# Mutating a minibinder against YybR

The target is the putative HTH-type transcriptional regulator YybR.

Target sequence: MNPAPAFDVMDPACPSRTVLRHLTDRWTPLIVTVLSDGSRRFGQLRDEVGGVTAKVLTQTLRSMERDGLVTRSVTASVPARVDYELTDLGRSLIAPIQALRGWAEAHAGQVLDARASWGEG

Starting binder sequence: SGEFARRFAEIRERVKKAKSKREAVKIMGEYAALLEELEEVGTEEDLRQAPVYKPLFFANLSYVLPAQ

The predicted pose of the binder on its target:
């Protein structure tokens, strides 16, 4: 039996589709970048990412937590302190994100040239 | 319209001039927010250009995730 038969990207419930969504999400690379340097409280993360609303950041962090990419730690204090940290799984996203970056750096000009030739003359 | 293209170009110029990783991350957050705005309120022509801006987002990550 092959231990990887659960990965069928045509199945909407397949875990590999979940991971692929995170790789192409616009906020995940920035969150991963900031958290790779250490844990952050919510406000610190919001300030460092820039442009992100509290609603969007909350939704993104919740999705990442649900999928095991970050951990949320609550310290019992008044008021309660909440910290976010990358898991080992979350850190593993750095390499594929860098690969996407590399392809885009190498080929974005070719894509733009092709588009300009297609519709414009 | 060309308004989104101009705004993306302005953000790209700012991130190229960033002096730190922290500054670059903040500017790239503005890029991501502009992508969201494009998808929310962009014209049909603007949305036709959206597949271009997503790969360029990743290309510009070179300022926040240097090659290792």
């Amino acid at each position: 039996m092959n231990p990887a038969p659960a990965f069928d990207v045509m199945d909407p419930a397949c875990p590999s589709r979940t991971v692929l969504r995170h790789l192409t999400d616009r906020w995940t690379p920035l969150i991963v970048t900031v958290l790779s340097d250490g844990s952050r409280r919510f406000g610190q993360l919001r300030d460092e990412v820039g442009g992100v609303t509290a609603k969007v950041l909350t939704q993104t962090l919740r999705s990442m937590e649900r999928d095991g990419l970050v951990t949320r730690s609550v310290t019992a204090s008044v008021p309660a302190r909440v910290d976010y940290e990358l898991t080992d799984l979350g850190r593993s996203l750095i390499a594929p994100i860098q690969a996407l970056r590399g392809w885009a750096e190498a080929h974005a000009g070719q894509v733009l040239d092709a588009r300009a030739s297609w519709g414009e003359g | 319209s060309g308004e989104f293209a101009r705004r993306f170009a302005e953000i790209r110029e700012r991130v190229k001039k960033a002096k730190s990783k922290r500054e670059a991350v903040k500017i790239m957050g503005e890029y991501a927010a502009l992508l969201e705005e494009l998808e929310e309120v962009g014209t049909e022509e603007d949305l036709r250009q959206a597949p271009v801006y997503k790969p360029l987002f990743f290309a510009n990550l070179s300022y926040v995730l240097p090659a290792q």

All structures and effects on binding were predicted by computer, and none was measured.

## Trial 1: P51D

P51, in the binder's third helix, had no consistent contact with the target. The P51D variant was predicted to bind more strongly than the starting design and became the template for the next trial.

The aspartate only grazed target R115. Its negative charge may have attracted the arginine even without a close pairing.

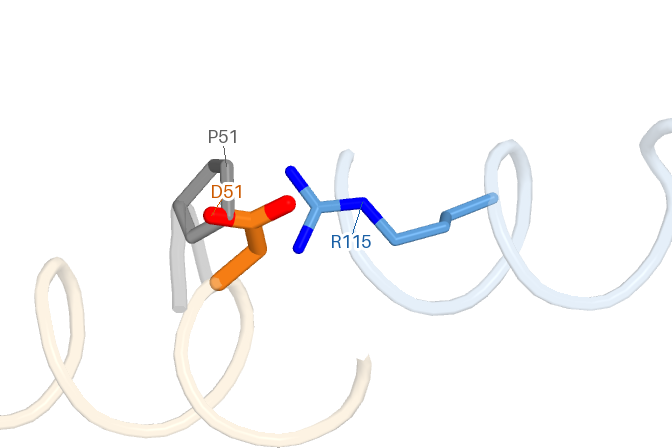
P51D beside target R115, with the old side chain in gray, the new one in orange and the target residue in blue. The close-ups each come from a single predicted structure, whose polar contacts are dashed; some don't hold up in repeat predictions, and the text doesn't count them.

## Trial 2: D51Y

The same aspartate, at the fringe of target R115, was changed to tyrosine. Swapping in D51Y left a weaker predicted binder, so the template kept D51.

The tyrosine lay against R115, and a backbone hydrogen bond linked the two residues. The added contact apparently did not repay the loss of the negative charge.

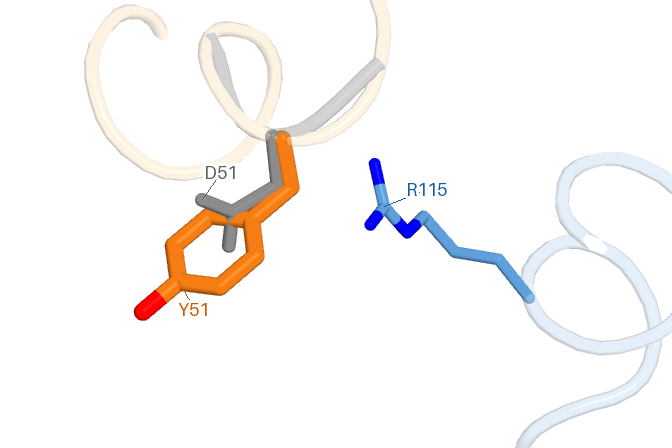
D51Y beside target R115.

## Trial 3: A32L

A32, in the binder's second helix, rested against target R26 and W27. There was reason to expect that A32L made binding weaker, and it was dropped.

Leucine kept both neighbors and reached target L30, but binder L35 and F57 lost contact with target R26, and binder F58 with target T24. The larger side chain probably wedged apart surfaces that alanine had allowed to meet.

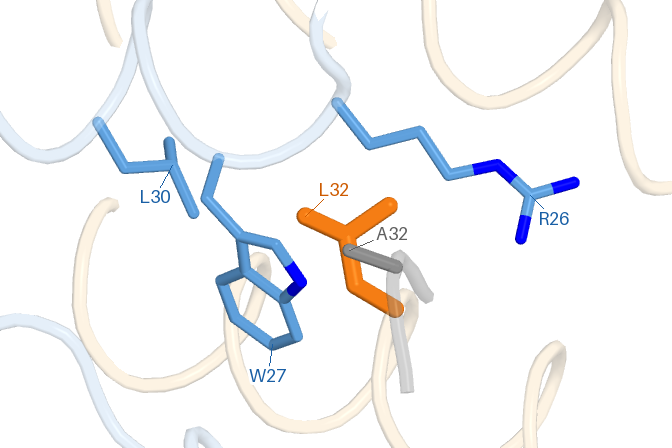
A32L with target R26, W27 and L30.

## Trial 4: E36D

One helical turn along the binder, E36 touched target R26 and W27 and hydrogen-bonded to the tryptophan. Comparing E36D with the template gave the predicted advantage in binding to the variant, and the template became P51D+E36D.

Aspartate preserved the packing and hydrogen bond with W27 and formed a salt bridge with R26. Being one methylene group shorter likely placed the carboxylate where it could serve both partners.

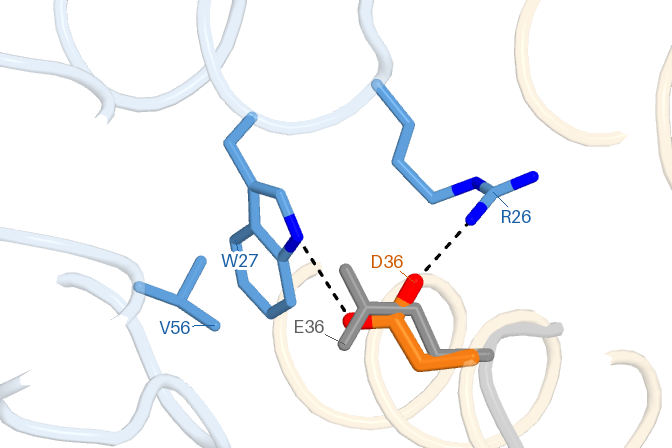
E36D with target R26, W27 and V56.

## Trial 5: A33L

A33, also in the binder's second helix, sat against target W27 and the target loop residue G51. A33L greatly weakened predicted binding and was discarded.

Leucine touched G51 but no longer W27. Binder D36 lost its hydrogen bond to W27, and binder V25 left target T33, although binder R22 and L65 gained contacts with target E48 and T33, respectively. A glycine lets a neighboring helix approach closely, so there was probably too little room for leucine.

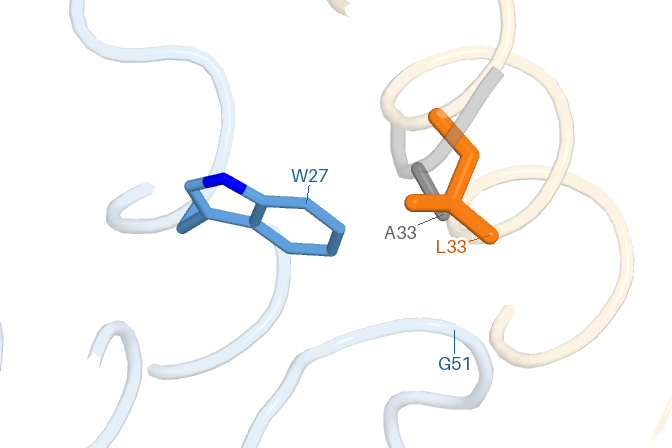
A33L with target W27 and G51.

## Trial 6: L35V

Binder L35, in the second helix, leaned on target R26. When binding was computed for L35V, the variant bound less strongly than the template, which kept its leucine.

Valine still touched R26, so the contacts did not explain the decline. Its shorter reach or poorer suitability for helices may have contributed.

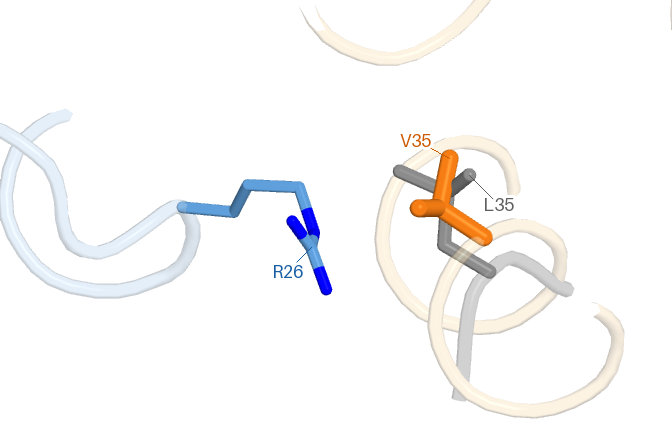
L35V beside target R26.

## Trial 7: V25M

V25, earlier in the same binder helix, contacted target T33. Putting methionine there produced a binder expected to be weaker, and V25M was not retained.

Methionine spread across target L30, T33, V34 and V49. Binder K26 gained a hydrogen bond to the backbone of target D47, while binder F58 and V64 met target L100 and T33, respectively. However, binder K21 lost its packing against T33, and binder M28 against L30. The long side chain may have displaced neighbors that filled this patch better.

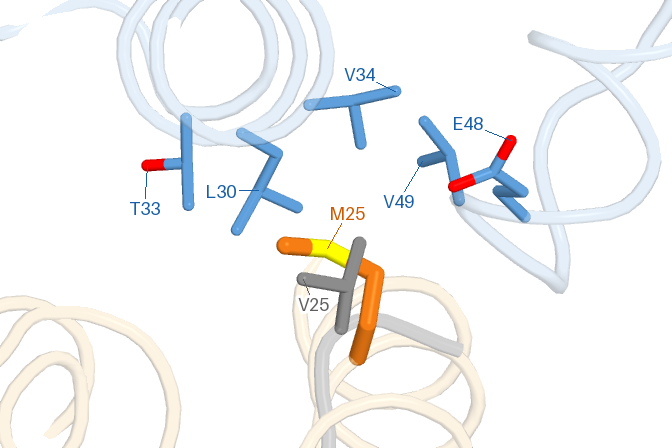
V25M with target L30, T33, V34, E48 and V49.

## Trial 8: E39Q

E39, late in the binder's second helix, formed a salt bridge with target R26. The prediction gave reason to expect weaker binding from E39Q, so glutamate stayed.

Glutamine, similar in size but neutral, made only marginal contact with R26. Losing the charge pair probably cost more than was gained from a new contact between binder L56 and target L112.

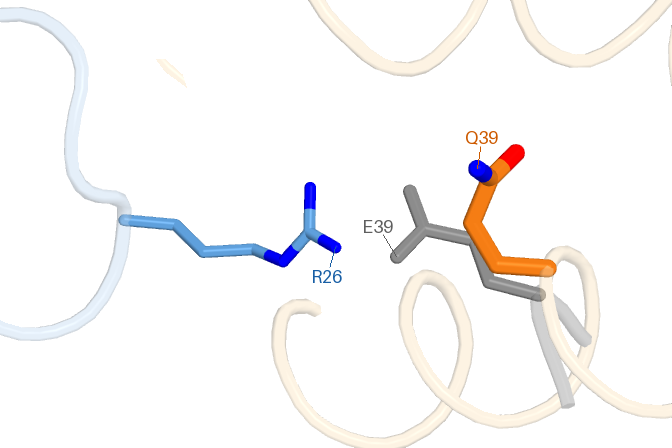
E39Q beside target R26.

## Trial 9: S62T

S62, in the binder's third helix, lay against target R101. In predicted binding, S62T and the template were roughly tied, and the template stayed as it was.

Threonine kept that packing and made hydrogen bonds to target R101 and E105. These brought no clear benefit, perhaps because polar groups must give up bonds to water in order to bond with each other.

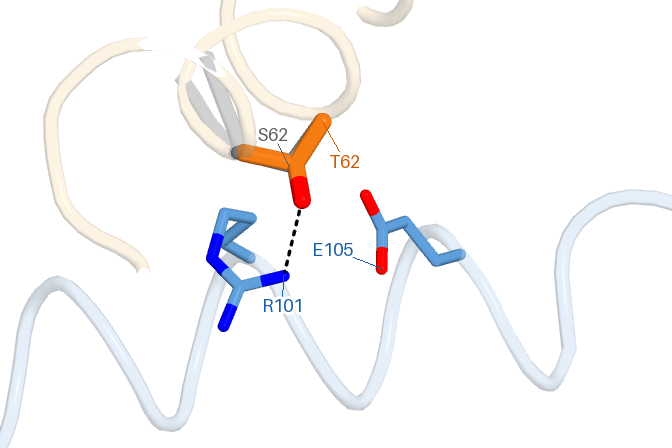
S62T with target R101 and E105.

## Trial 10: D36S

Binder D36 held target R26 through a salt bridge and target W27 through packing and a hydrogen bond. D36S weakened modelled binding and was set aside.

Serine hydrogen-bonded to R26 but no longer engaged W27. Binder A33 also lost W27, while binder R22 gained target E48. Taken with E36D, this suggested that shortness alone was insufficient, and that the position favored a negative charge at a particular reach.

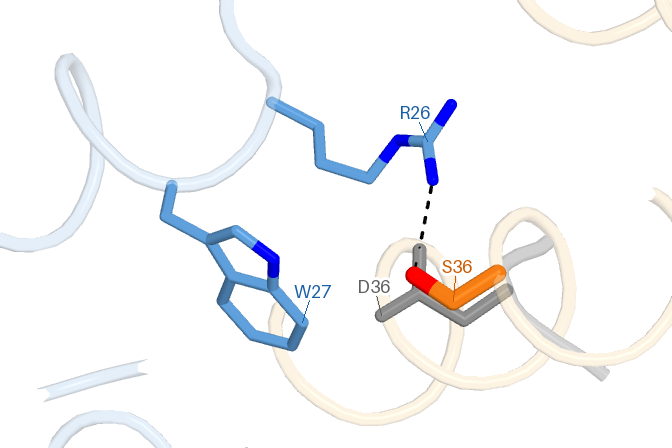
D36S with target R26 and W27.

## Trial 11: L65Q

L65, in the loop at the binder's C-terminal end, nestled against target I97 and Q98. The L65Q variant was predicted to bind less strongly than the template and was not carried forward.

Glutamine instead lay along target R101 and hydrogen-bonded to it. Binder P66 lost its backbone hydrogen bond with Q98, though binder D51 gained a salt bridge with target R115. The hydrophobic leucine had likely helped hold the tail in place.

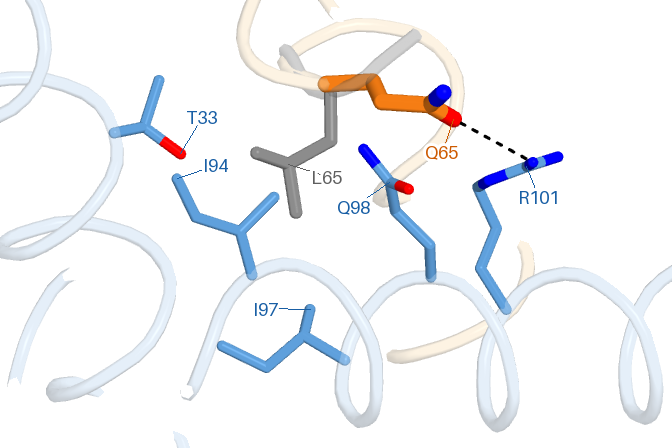
L65Q with target T33, I94, I97, Q98 and R101.

## Trial 12: K54R

K54, in the binder's third helix, just brushed target R26, another positively charged residue. Swapping in K54R left an about equally good predicted binder, and the template kept lysine.

The new arginine had no persistent target contact. Exchanging one positive side chain for another at such a loosely engaged position probably changed little.

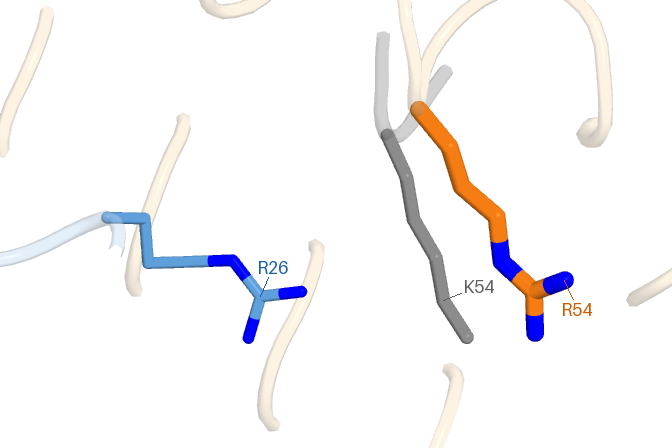
K54R with target R26.

## Trial 13: P66K

P66, in the binder's terminal loop, made a backbone hydrogen bond with target Q98. There was reason to expect much weaker binding with P66K, so proline remained.

Lysine lost that bond and only skimmed target E105. Binder L65 also came away from target I97, and binder V25 from target T33. Proline's ring restricts the backbone, and it may have fixed the tail in a shape that suited the target.

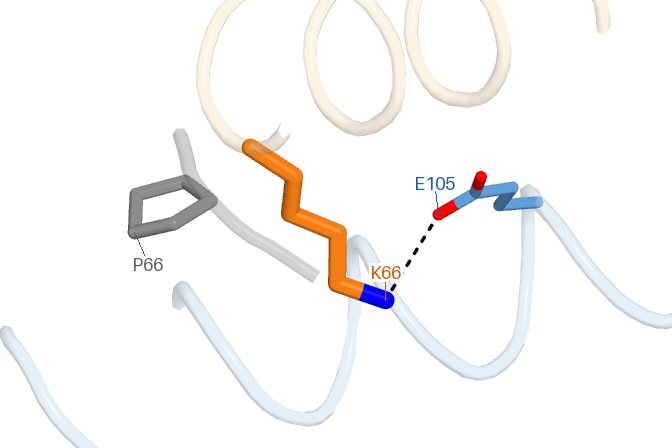
P66K near target E105, with the old binder superimposed on the new pose.

## Trial 14: P55L

P55, within the binder's third helix, made no lasting contact with the target. Set against the template, P55L had a large predicted advantage in binding, and the template became P51D+E36D+P55L.

Leucine settled among target W103, A104, A108 and V111. Nearby, binder F57 gained contact with target P29, and binder F58 with target L100. Covering this hydrophobic patch probably drove the gain. Removing a proline may also have steadied the helix, but the trial could not separate the two effects.

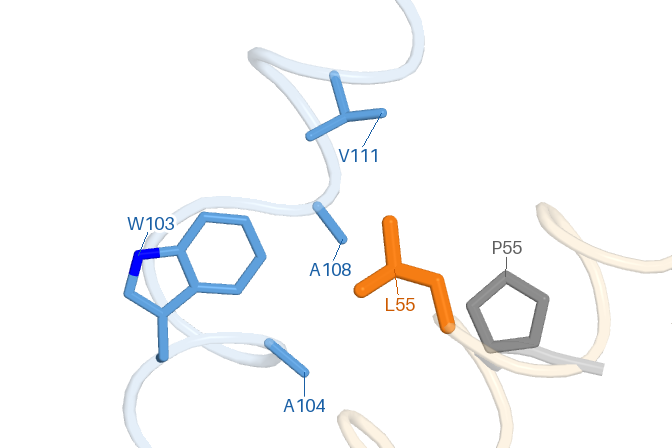
P55L with target W103, A104, A108 and V111.

## Trial 15: Q49K

Q49, earlier in the binder's third helix, had no regular partner on the target. Q49K left computed binding essentially unchanged and was not adopted.

Lysine found no regular partner either, which suggested that the position lay outside the working interface.

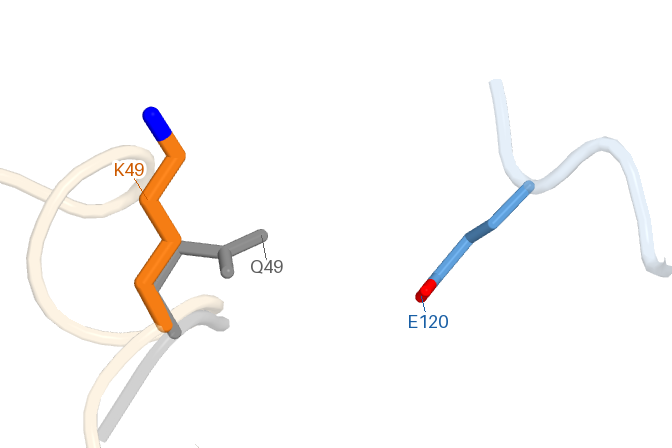
Q49K with target E120.

## Trial 16: F57E

F57, in the binder's third helix, pressed against target R26, P29 and L30. The F57E variant was predicted to bind far less strongly than the template, which kept phenylalanine.

Glutamate retained only a faint contact with R26, and binder A33 and D36 lost their packing against target W27. Despite the nearby arginine, this site apparently needed a large nonpolar side chain, and a carboxylate would be costly to bury against proline and leucine.

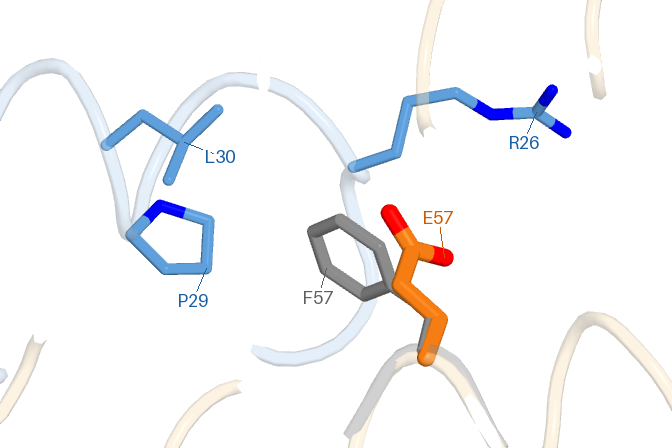
F57E with target R26, P29 and L30.

## The final design

The best design was P51D+E36D+P55L, which had a confidently modelled interface and was predicted to bind far more strongly than the starting design.

Final binder sequence: SGEFARRFAEIRERVKKAKSKREAVKIMGEYAALLDELEEVGTEEDLRQADVYKLLFFANLSYVLPAQ

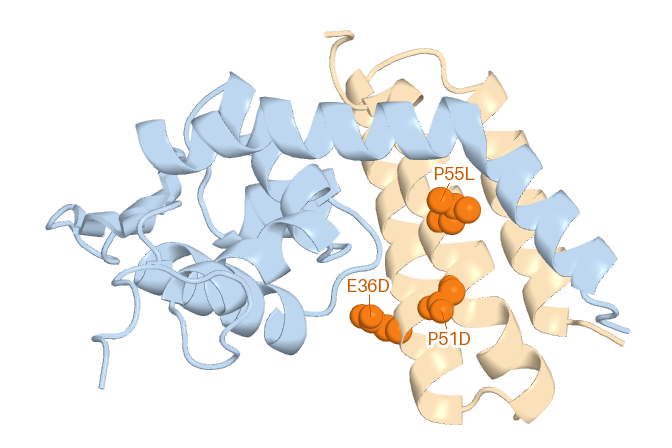
The final complex, with the target in pale blue, the binder in pale orange and the side chains of P51D+E36D+P55L as orange spheres.

## What YybR wants from a binder

The predictions favored hydrophobic coverage from the binder's third helix. The largest gain came from leucine at 55, facing target W103, A104, A108 and V111. Phenylalanine at 57, against target R26, P29 and L30, was strongly preferred to glutamate. Binder V52, F58, A59 and L61 also lined the interface but were not varied.

Around target R26 and W27, the predictions favored well-placed acidic side chains, with aspartate at binder position 36 and glutamate at 39, supported by leucine at 35 and small alanines at 32 and 33. Valine was preferred to methionine at 25. Aspartate was the best residue tried at 51, near target R115, although it made no firm contact in the final complex. In the binder's tail, L65 and P66 were favored beside target I97 and Q98.

The predictions argued against adding bulk at binder positions 25, 32 and 33, removing the charge at 36 or 39, and putting polar side chains at 57, 65 or 66. Extra contacts alone were a poor guide, since several mutations that made new ones also disturbed existing ones and lowered predicted binding.